Researcher: A lone tryptophan sits among the residues of this largely helical site on a Flavobacteriales DNA-directed RNA polymerase sigma-70 factor. The binder is an 82-residue minibinder.

The target sequence is: MNSNSGQNNTPFNKLLNDNWDYVFNYILKKTSDDYIAEEITIQTFSKAFQKIKLYDKKFSFKTWLISIAKNTYADQLRKKKSIIDNYENIEKHNYSRSPEEDFIEKESYDELKEKINQLKPNYKEVLKYRYFDDLSIKEISKKLNQPISTIKIKIFRAKKLLIEKIKNND

The starting design is: SEKIEAYKEAVESALRYYLAVQRVEKSGEAGGYAAEYAELMDKFNSLMFVVDNTDVEDDEARDAAYDAANALIAEMDAILNQ

Predicted complex (target, then binder):
């Protein structure tokens, strides 16, 4: 068998498998939110793999990962506090109207559509299904033939990007 | 810059798809993807090796790595959408 693809480069998937729960559970204790914990853990491993040459073997690999996770969480907390506050307000009022939501929906429907159309196609698509076609996550997963976890990630990311566009486009 | 940020987002997206594939395999739902899963794991390892050796300030290497990440994402998406 030709194994050039991985023999000398074992084992990024092994590093993920061996360390995922440790990092995830650490972040979960701080956030009490599975979705946010998964996001920060993903970003932690992404940064770690891009910086793995900087790993100092005097420290355990898990200790090094936690240092990255702490910095990632702190950075996301600063930015995500603003986004999470907006996201939670939007989530809390998905089923009911607030004065702000009524104002936004009435005034900006076409403008909101235009901002959604500026997003990358995969993010635009899931937002349209979720919020204009009223499909559940499970229904979107079936319609796009993608795992539920992938759809949740796409919607979270798409909402974050949409909110940032709204805030930055005064 | 915007291109460096796009590169980082693509790498992160490839990791998300890898984790989605891994969860499908681990869930034990009607597996039929064992060969596809092994191939994807090899390709993911190769991508991360490229990422590890890419200087993000080297536009040519970064853009090649960006294209590789998106190609892998498309391949993983095709497997997941069968």
């Amino acid at each position: 068998m030709n194994s050039n693809s991985g023999q000398n480069n074992t084992p990024f998937n092994k590093l993920l498998n061996d360390n995922w729960d440790y990092v995830f559970n650490y972040i979960l204790k701080k956030t009490s939110d599975d979705y946010i914990a998964e996001e920060i853990t993903i970003q932690t491993f992404s940064k770690a793999f891009q910086k793995i040459k900087l790993y100092d073997k005097k420290f355990s690999f898990k200790t090094w990962l936690i240092s990255i996770a702490k910095n990632t969480y702190a950075d996301q907390l600063r930015k995500k506090k603003s986004i999470i506050d907006n996201y939670e307000n939007i989530e809390k009022h998905n089923y009911s109207r607030s004065p702000e939501e009524d104002f936004i929906e009435k005034e900006s429907y076409d403008e909101l559509k235009e901002k959604i159309n500026q997003l990358k196609p995969n993010y635009k698509e899931v937002l349209k299904y979720r919020y204009f076609d009223d499909l559940s996550i499970k229904e979107i997963s079936k319609k796009l033939n993608q795992p539920i976890s992938t759809i949740k990630i796409k919607i979270f990311r798409a909402k974050k990007l949409l909110i940032e566009k709204i805030k930055n486009n005064d | 810059s915007e291109k460096i940020e796009a590169y980082k987002e693509a790498v992160e997206s490839a990791l998300r798809y890898y984790l989605a594939v891994q969860r499908v395999e681990k869930s034990g739902e009607a597996g039929g993807y064992a060969a596809e899963y092994a191939e994807l794991m090899d390709k993911f390892n190769s991508l991360m090796f490229v990422v590890d050796n890419t200087d993000v300030e080297d536009d040519e290497a970064r853009d090649a790595a960006y294209d590789a990440a998106n190609a892998l994402i498309a391949e993983m998406d095709a497997i997941l959408n069968q």

Modeller: All the structures and binding outcomes here are computed, and none is measured. Each trial alters the working design, meaning the best so far, and is judged against it.

Researcher: After D77N, in binder helix 3, does the binder attach better?

Modeller: No, it is predicted to attach less well. The substitution removes a negative charge, but neither the start nor the variant can be placed reliably on the target, so no contact explains the loss.

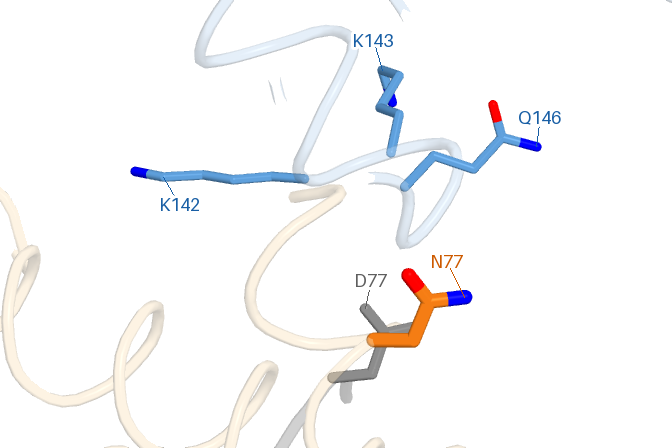
D77N with target K142, K143 and Q146, showing the old side chain in gray, the new in orange and target residues in blue. The close-ups each come from a single predicted structure, whose polar contacts are dashed; a bond that most other predictions lack is treated as absent in the text.

Researcher: Is the variant with V11N and A20S, both in helix 1, a poorer binder?

Modeller: Yes, poorer in the prediction. Both side chains become polar, but the binding arrangement remains uncertain and their effects cannot be separated.

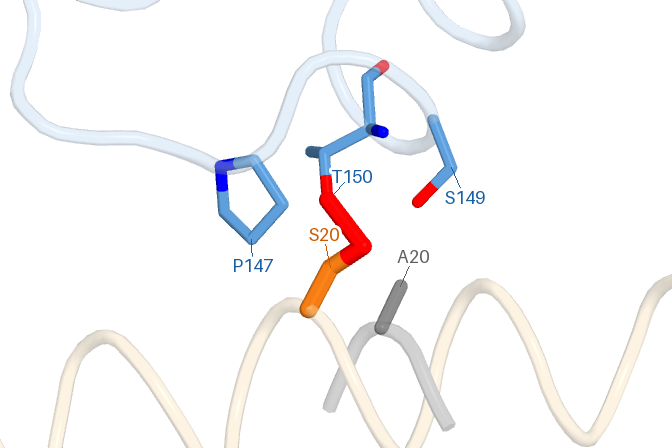
A20S with target P147, S149 and T150, the old binder overlaid on the new pose.

Researcher: How would Q22M in helix 1 and N45E in helix 2 change engagement?

Modeller: They weaken the modelled engagement. One amide becomes hydrophobic and the other acidic, with no dependable structure to show which matters.

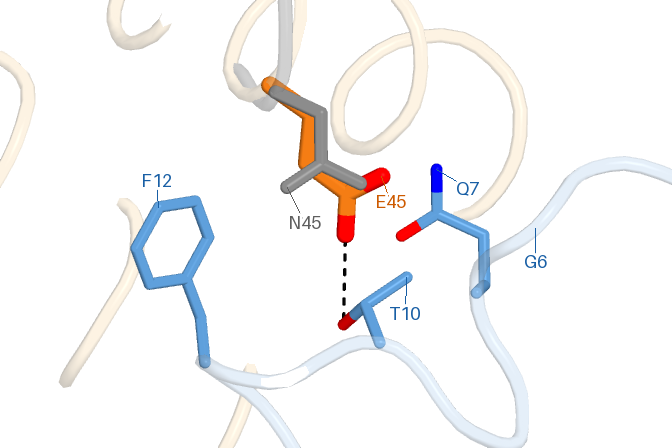
N45E with target Q7, T10 and F12, the old binder overlaid on the new pose.

Researcher: In what direction, if any, would R23I in helix 1 move binding?

Modeller: Downward, as computed. A long, positive side chain becomes branched and hydrophobic, again without a trustworthy pose to interpret. The start remains the working design.

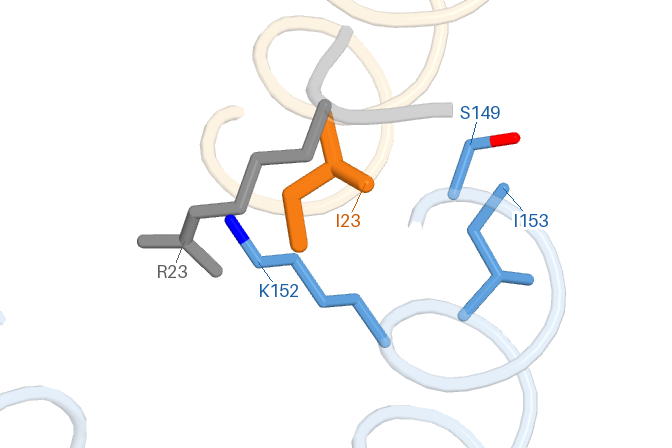
R23I with target S149, K152 and I153, the old binder overlaid on the new pose.

Researcher: Is F49H with D52F, both in helix 2, an upgrade or a downgrade?

Modeller: A large predicted upgrade. The binder now takes a definite position, with its H49 against target F12 and its F52 against target F12 and I52. Removing an acid beside these hydrophobic residues plausibly helps, because burying charge costs it its contact with water, though this trial isolates neither substitution. Both enter the working design.

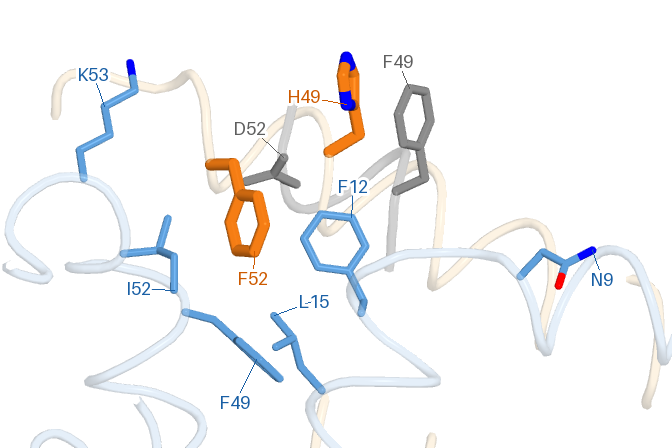
D52F and F49H with target F12, F49, I52 and K53.

Researcher: After M48R and F52V in helix 2, does the binder attach better?

Modeller: No, it is predicted to attach far less well. In the working design, binder M48 lies against target F12 and F49, while binder F52 meets target F12 and I52. The variant has no reliable placement. Arginine may bring charge into an aromatic patch better suited to methionine, but the valine could also contribute.

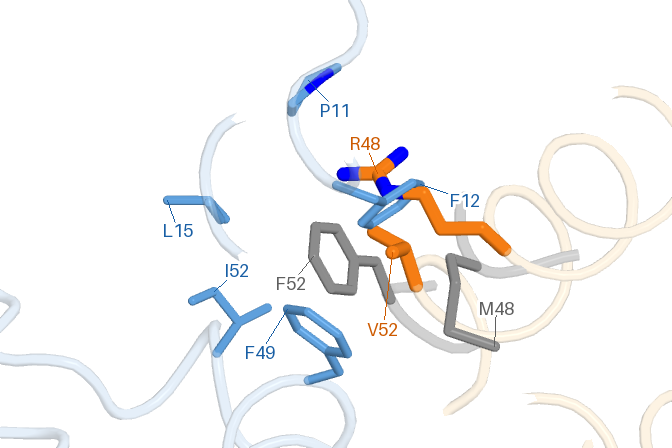
F52V and M48R with target F12, F49 and I52, the variant overlaid on the earlier pose.

Researcher: Does Y7A in helix 1, with D42S in helix 2, make a poorer binder?

Modeller: Yes, a far poorer one by prediction. Binder Y7 only grazes target Q50, and binder D42 has no consistent partner, yet replacing them leaves the pose uncertain. Those contacts do not explain so large a loss.

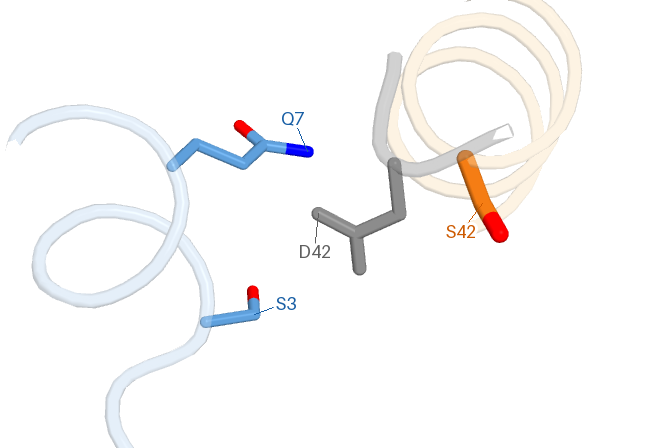
D42S with target S3 and Q7, the variant overlaid on the earlier pose.

Researcher: How would V11S in helix 1 change engagement?

Modeller: It greatly weakens predicted engagement. The valine rests against target Q50, whereas the serine hydrogen-bonds to target S46 in a shifted pose. Binder A20 gains target I153, but binder E12 loses its packing and backbone hydrogen bond with target S46, and binder R16 leaves target F156. Valine's nonpolar bulk may seat the helix in a way that a new hydrogen bond cannot replace.

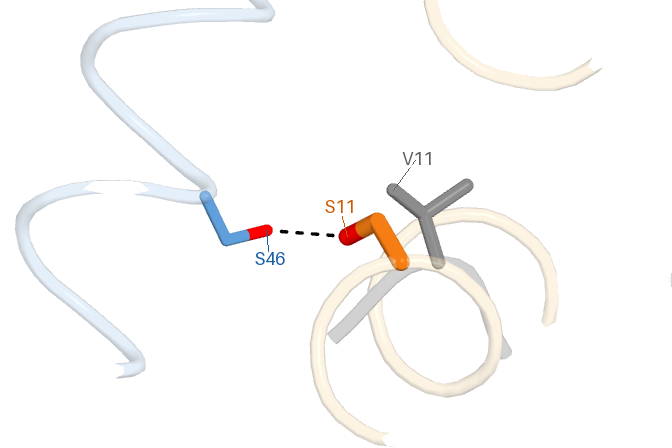
V11S with target S46, the old binder overlaid on the new pose.

Researcher: Which way, if any, would R23D in helix 1 and H49F in helix 2 move binding?

Modeller: Sharply downward in the prediction. Binder R23 forms a salt bridge with target E38, despite lying near the positive target K152; aspartate instead touches target S149. At binder position 49, phenylalanine fails to keep histidine's contact with target F12. Either loss could matter, and binder E29 also parts from target P147.

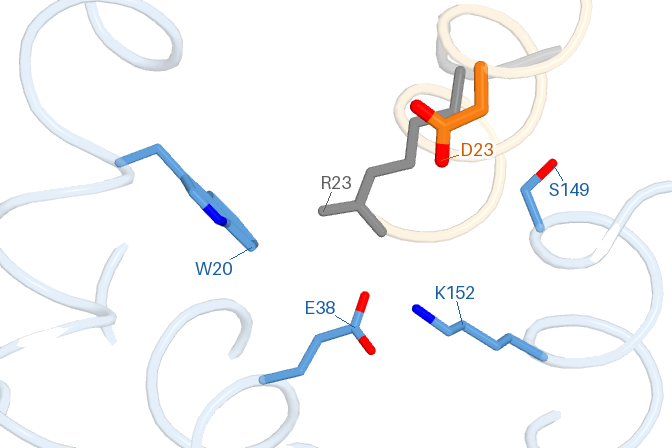
R23D with target W20, E38, S149 and K152.

Researcher: Is E12W in helix 1 an upgrade or a downgrade?

Modeller: A large computed downgrade. Binder E12 sits near the like-charged target E39, but also packs against target Q43 and S46, with a backbone hydrogen bond to the latter. With tryptophan, no clear pose emerges. Its bulky ring may not fit, outweighing any relief from repulsion.

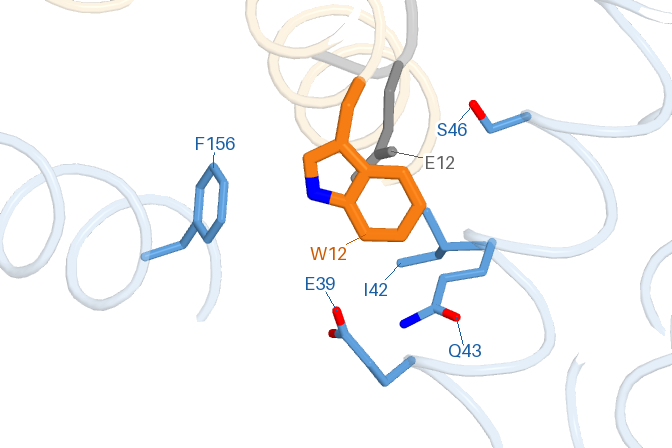
E12W with target E39, I42, Q43, S46 and F156.

Researcher: After E9D in helix 1, does the binder attach better?

Modeller: No, it is expected to attach about as before. The glutamate has no lasting target contact, while the shorter aspartate forms a salt bridge with target K160. Binder A20 gains packing, but binder E12, R16 and L19 each lose some, so the changes may cancel. An exposed salt bridge often adds little anyway. E9D is not kept.

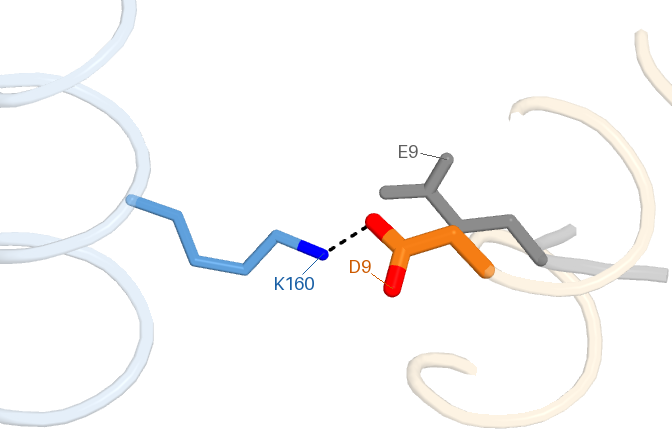
E9D with target K160.

Researcher: Is the variant with Q22R and V24I, both in helix 1, a poorer binder?

Modeller: No, it is predicted to be about equivalent. Arginine preserves glutamine's hydrogen bond to target N17, and isoleucine keeps valine's contact with target P147 while reaching target S149. Packing elsewhere is both gained and lost. The new residues seem to do much the same jobs, and the working design stays as it is.

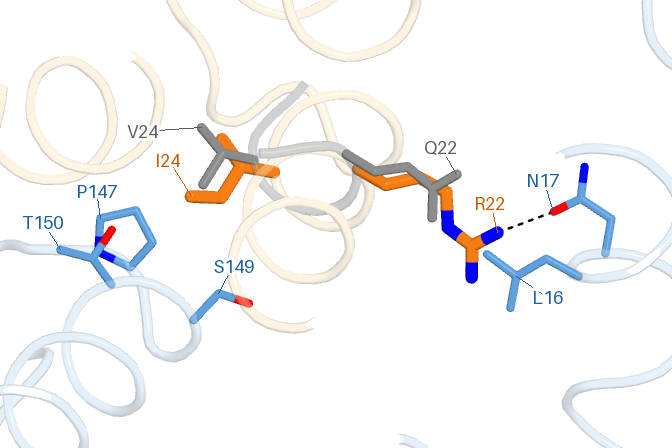
V24I and Q22R with target N17, P147 and S149.

Researcher: How would F52A in helix 2 change engagement?

Modeller: It strengthens the modelled engagement. The phenylalanine presses against target F12 and I52, whereas alanine only brushes target F12, F49, I52 and K53. Binder N53 gains a hydrogen bond to target K53, though binder E12 loses target Q43. The ring is apparently unnecessary, and a small side chain may let this part of the helix settle better. F52A joins the working design.

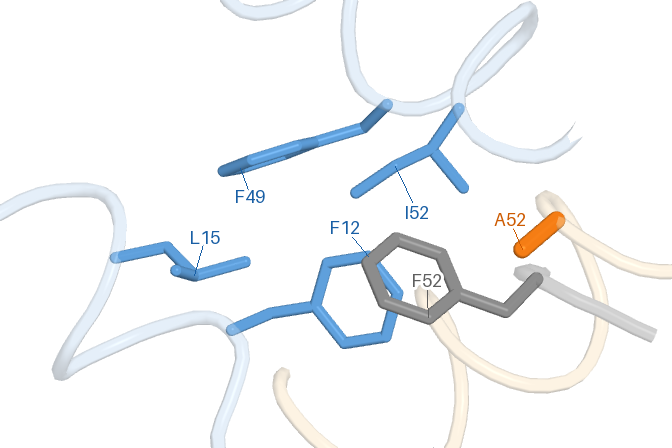
F52A with target F12, L15, F49 and I52.

Researcher: In what direction, if any, would N45L and A52F in helix 2 move binding?

Modeller: Far downward, as computed. Binder N45 touches target P11 and hydrogen-bonds to the backbone of target F12; leucine packs against that phenylalanine, but its side chain cannot make the bond. The pose shifts, binder F52 meets target Q50, and binder M48 loses target F12. Restoring the ring undoes a favorable substitution, and the missing hydrogen bond may add to the cost.

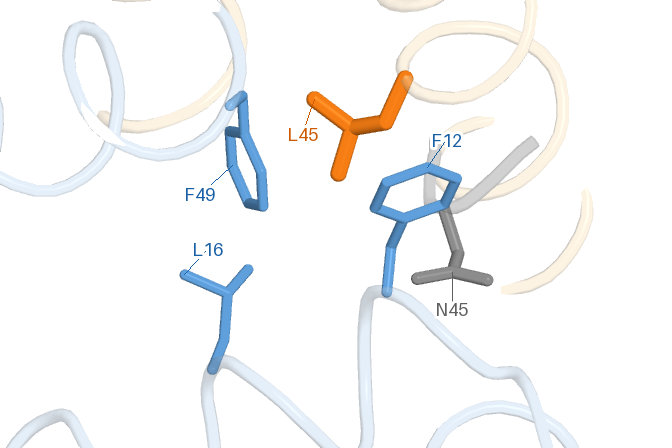
N45L with target F12, L16 and F49, the old binder overlaid on the new pose.

Researcher: Is V11H in helix 1, with H49L in helix 2, an upgrade or a downgrade?

Modeller: A large predicted downgrade. Binder H11 keeps valine's contact with target Q50 and adds target S46, and binder L49 still meets target F12. Binder N45 loses target P11, but that hardly explains the size of the drop. Touching the same target residues does not guarantee an equally good fit.

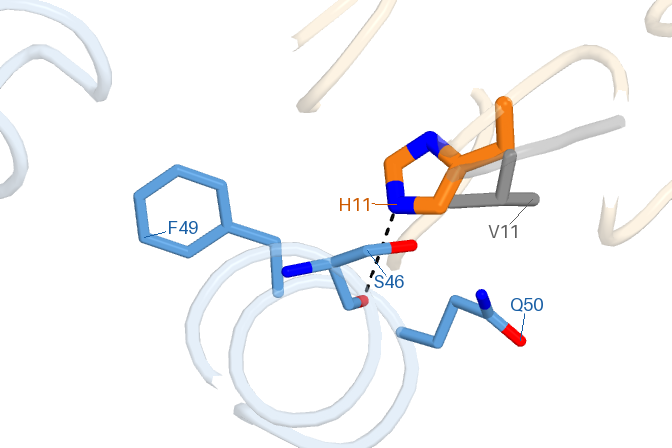
V11H with target S46, F49 and Q50.

Researcher: After V11P and Y17M in helix 1, does the binder attach better?

Modeller: No, it is predicted to attach less well. Proline touches target S46 as well as Q50, while methionine gives up tyrosine's packing against target I153. The binder shifts, gaining hydrogen bonds to target N17 and S149, while its E12 leaves target S46 and its N45 leaves target P11. Proline's tendency to distort helices, the lost aromatic contact, or both could be responsible.

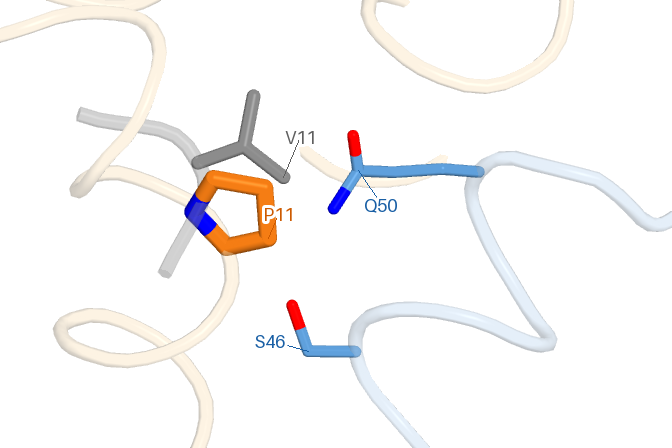
V11P with target S46 and Q50, the old binder overlaid on the new pose.

Researcher: Does A52D in helix 2 make a poorer binder?

Modeller: Yes, far poorer in the prediction. Alanine's light contacts with target F12, F49, I52 and K53 give way to an uncertain pose. This restores the starting aspartate on its own, suggesting that the mostly hydrophobic patch tolerates an acid badly, despite the nearby lysine.

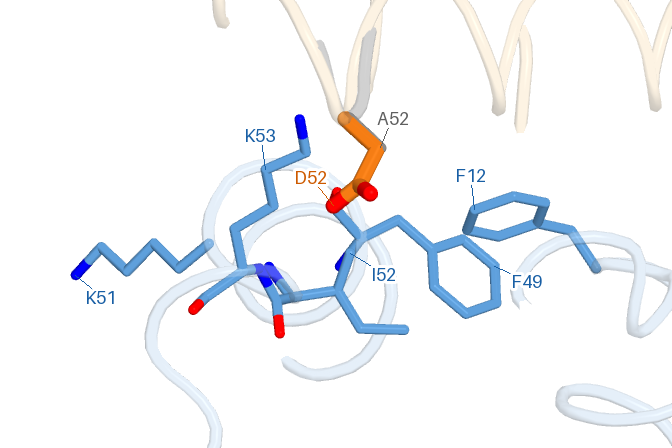
A52D with target F12, F49, I52 and K53, the variant overlaid on the earlier pose.

Researcher: Which design is best overall?

Modeller: The working design after F52A, which differs from the start by F49H and D52A. It is predicted to bind far better than the start, with a confidently modelled interface.

Its sequence is: SEKIEAYKEAVESALRYYLAVQRVEKSGEAGGYAAEYAELMDKFNSLMHVVANTDVEDDEARDAAYDAANALIAEMDAILNQ

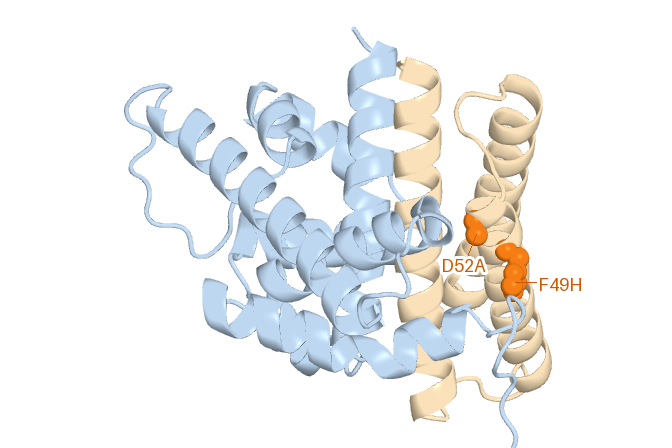
The final complex, with the target pale blue, the binder pale orange and the side chains changed by F49H and D52A as orange spheres.

Researcher: What does this target want from a binder?

Modeller: The predictions favor hydrophobic packing from two helices, bordered by polar contacts. On helix 1, binder L15 and L19 cover target L16 and I42, and L19 also reaches the tryptophan, target W20. Binder Y17 and Y18 meet target I153 and L16 respectively. The positive binder R16 and R23 pair with target E39 and E38, and a hydrogen-bonding side chain at binder position 22 suits target N17.

On helix 2, they favor the binder's N45 amide, flexible nonpolar M48 and H49 ring around target F12, with binder N53 bonding to target K53. Most of these preferences rest on modelled contacts or paired substitutions, so they are tentative.

Single substitutions give firmer guidance. The predictions favor small, nonpolar alanine at binder position 52, compact valine at 11 and arginine at 23. They disfavor isoleucine at 23, and strongly disfavor serine at 11, tryptophan in place of E12 and aspartate at 52.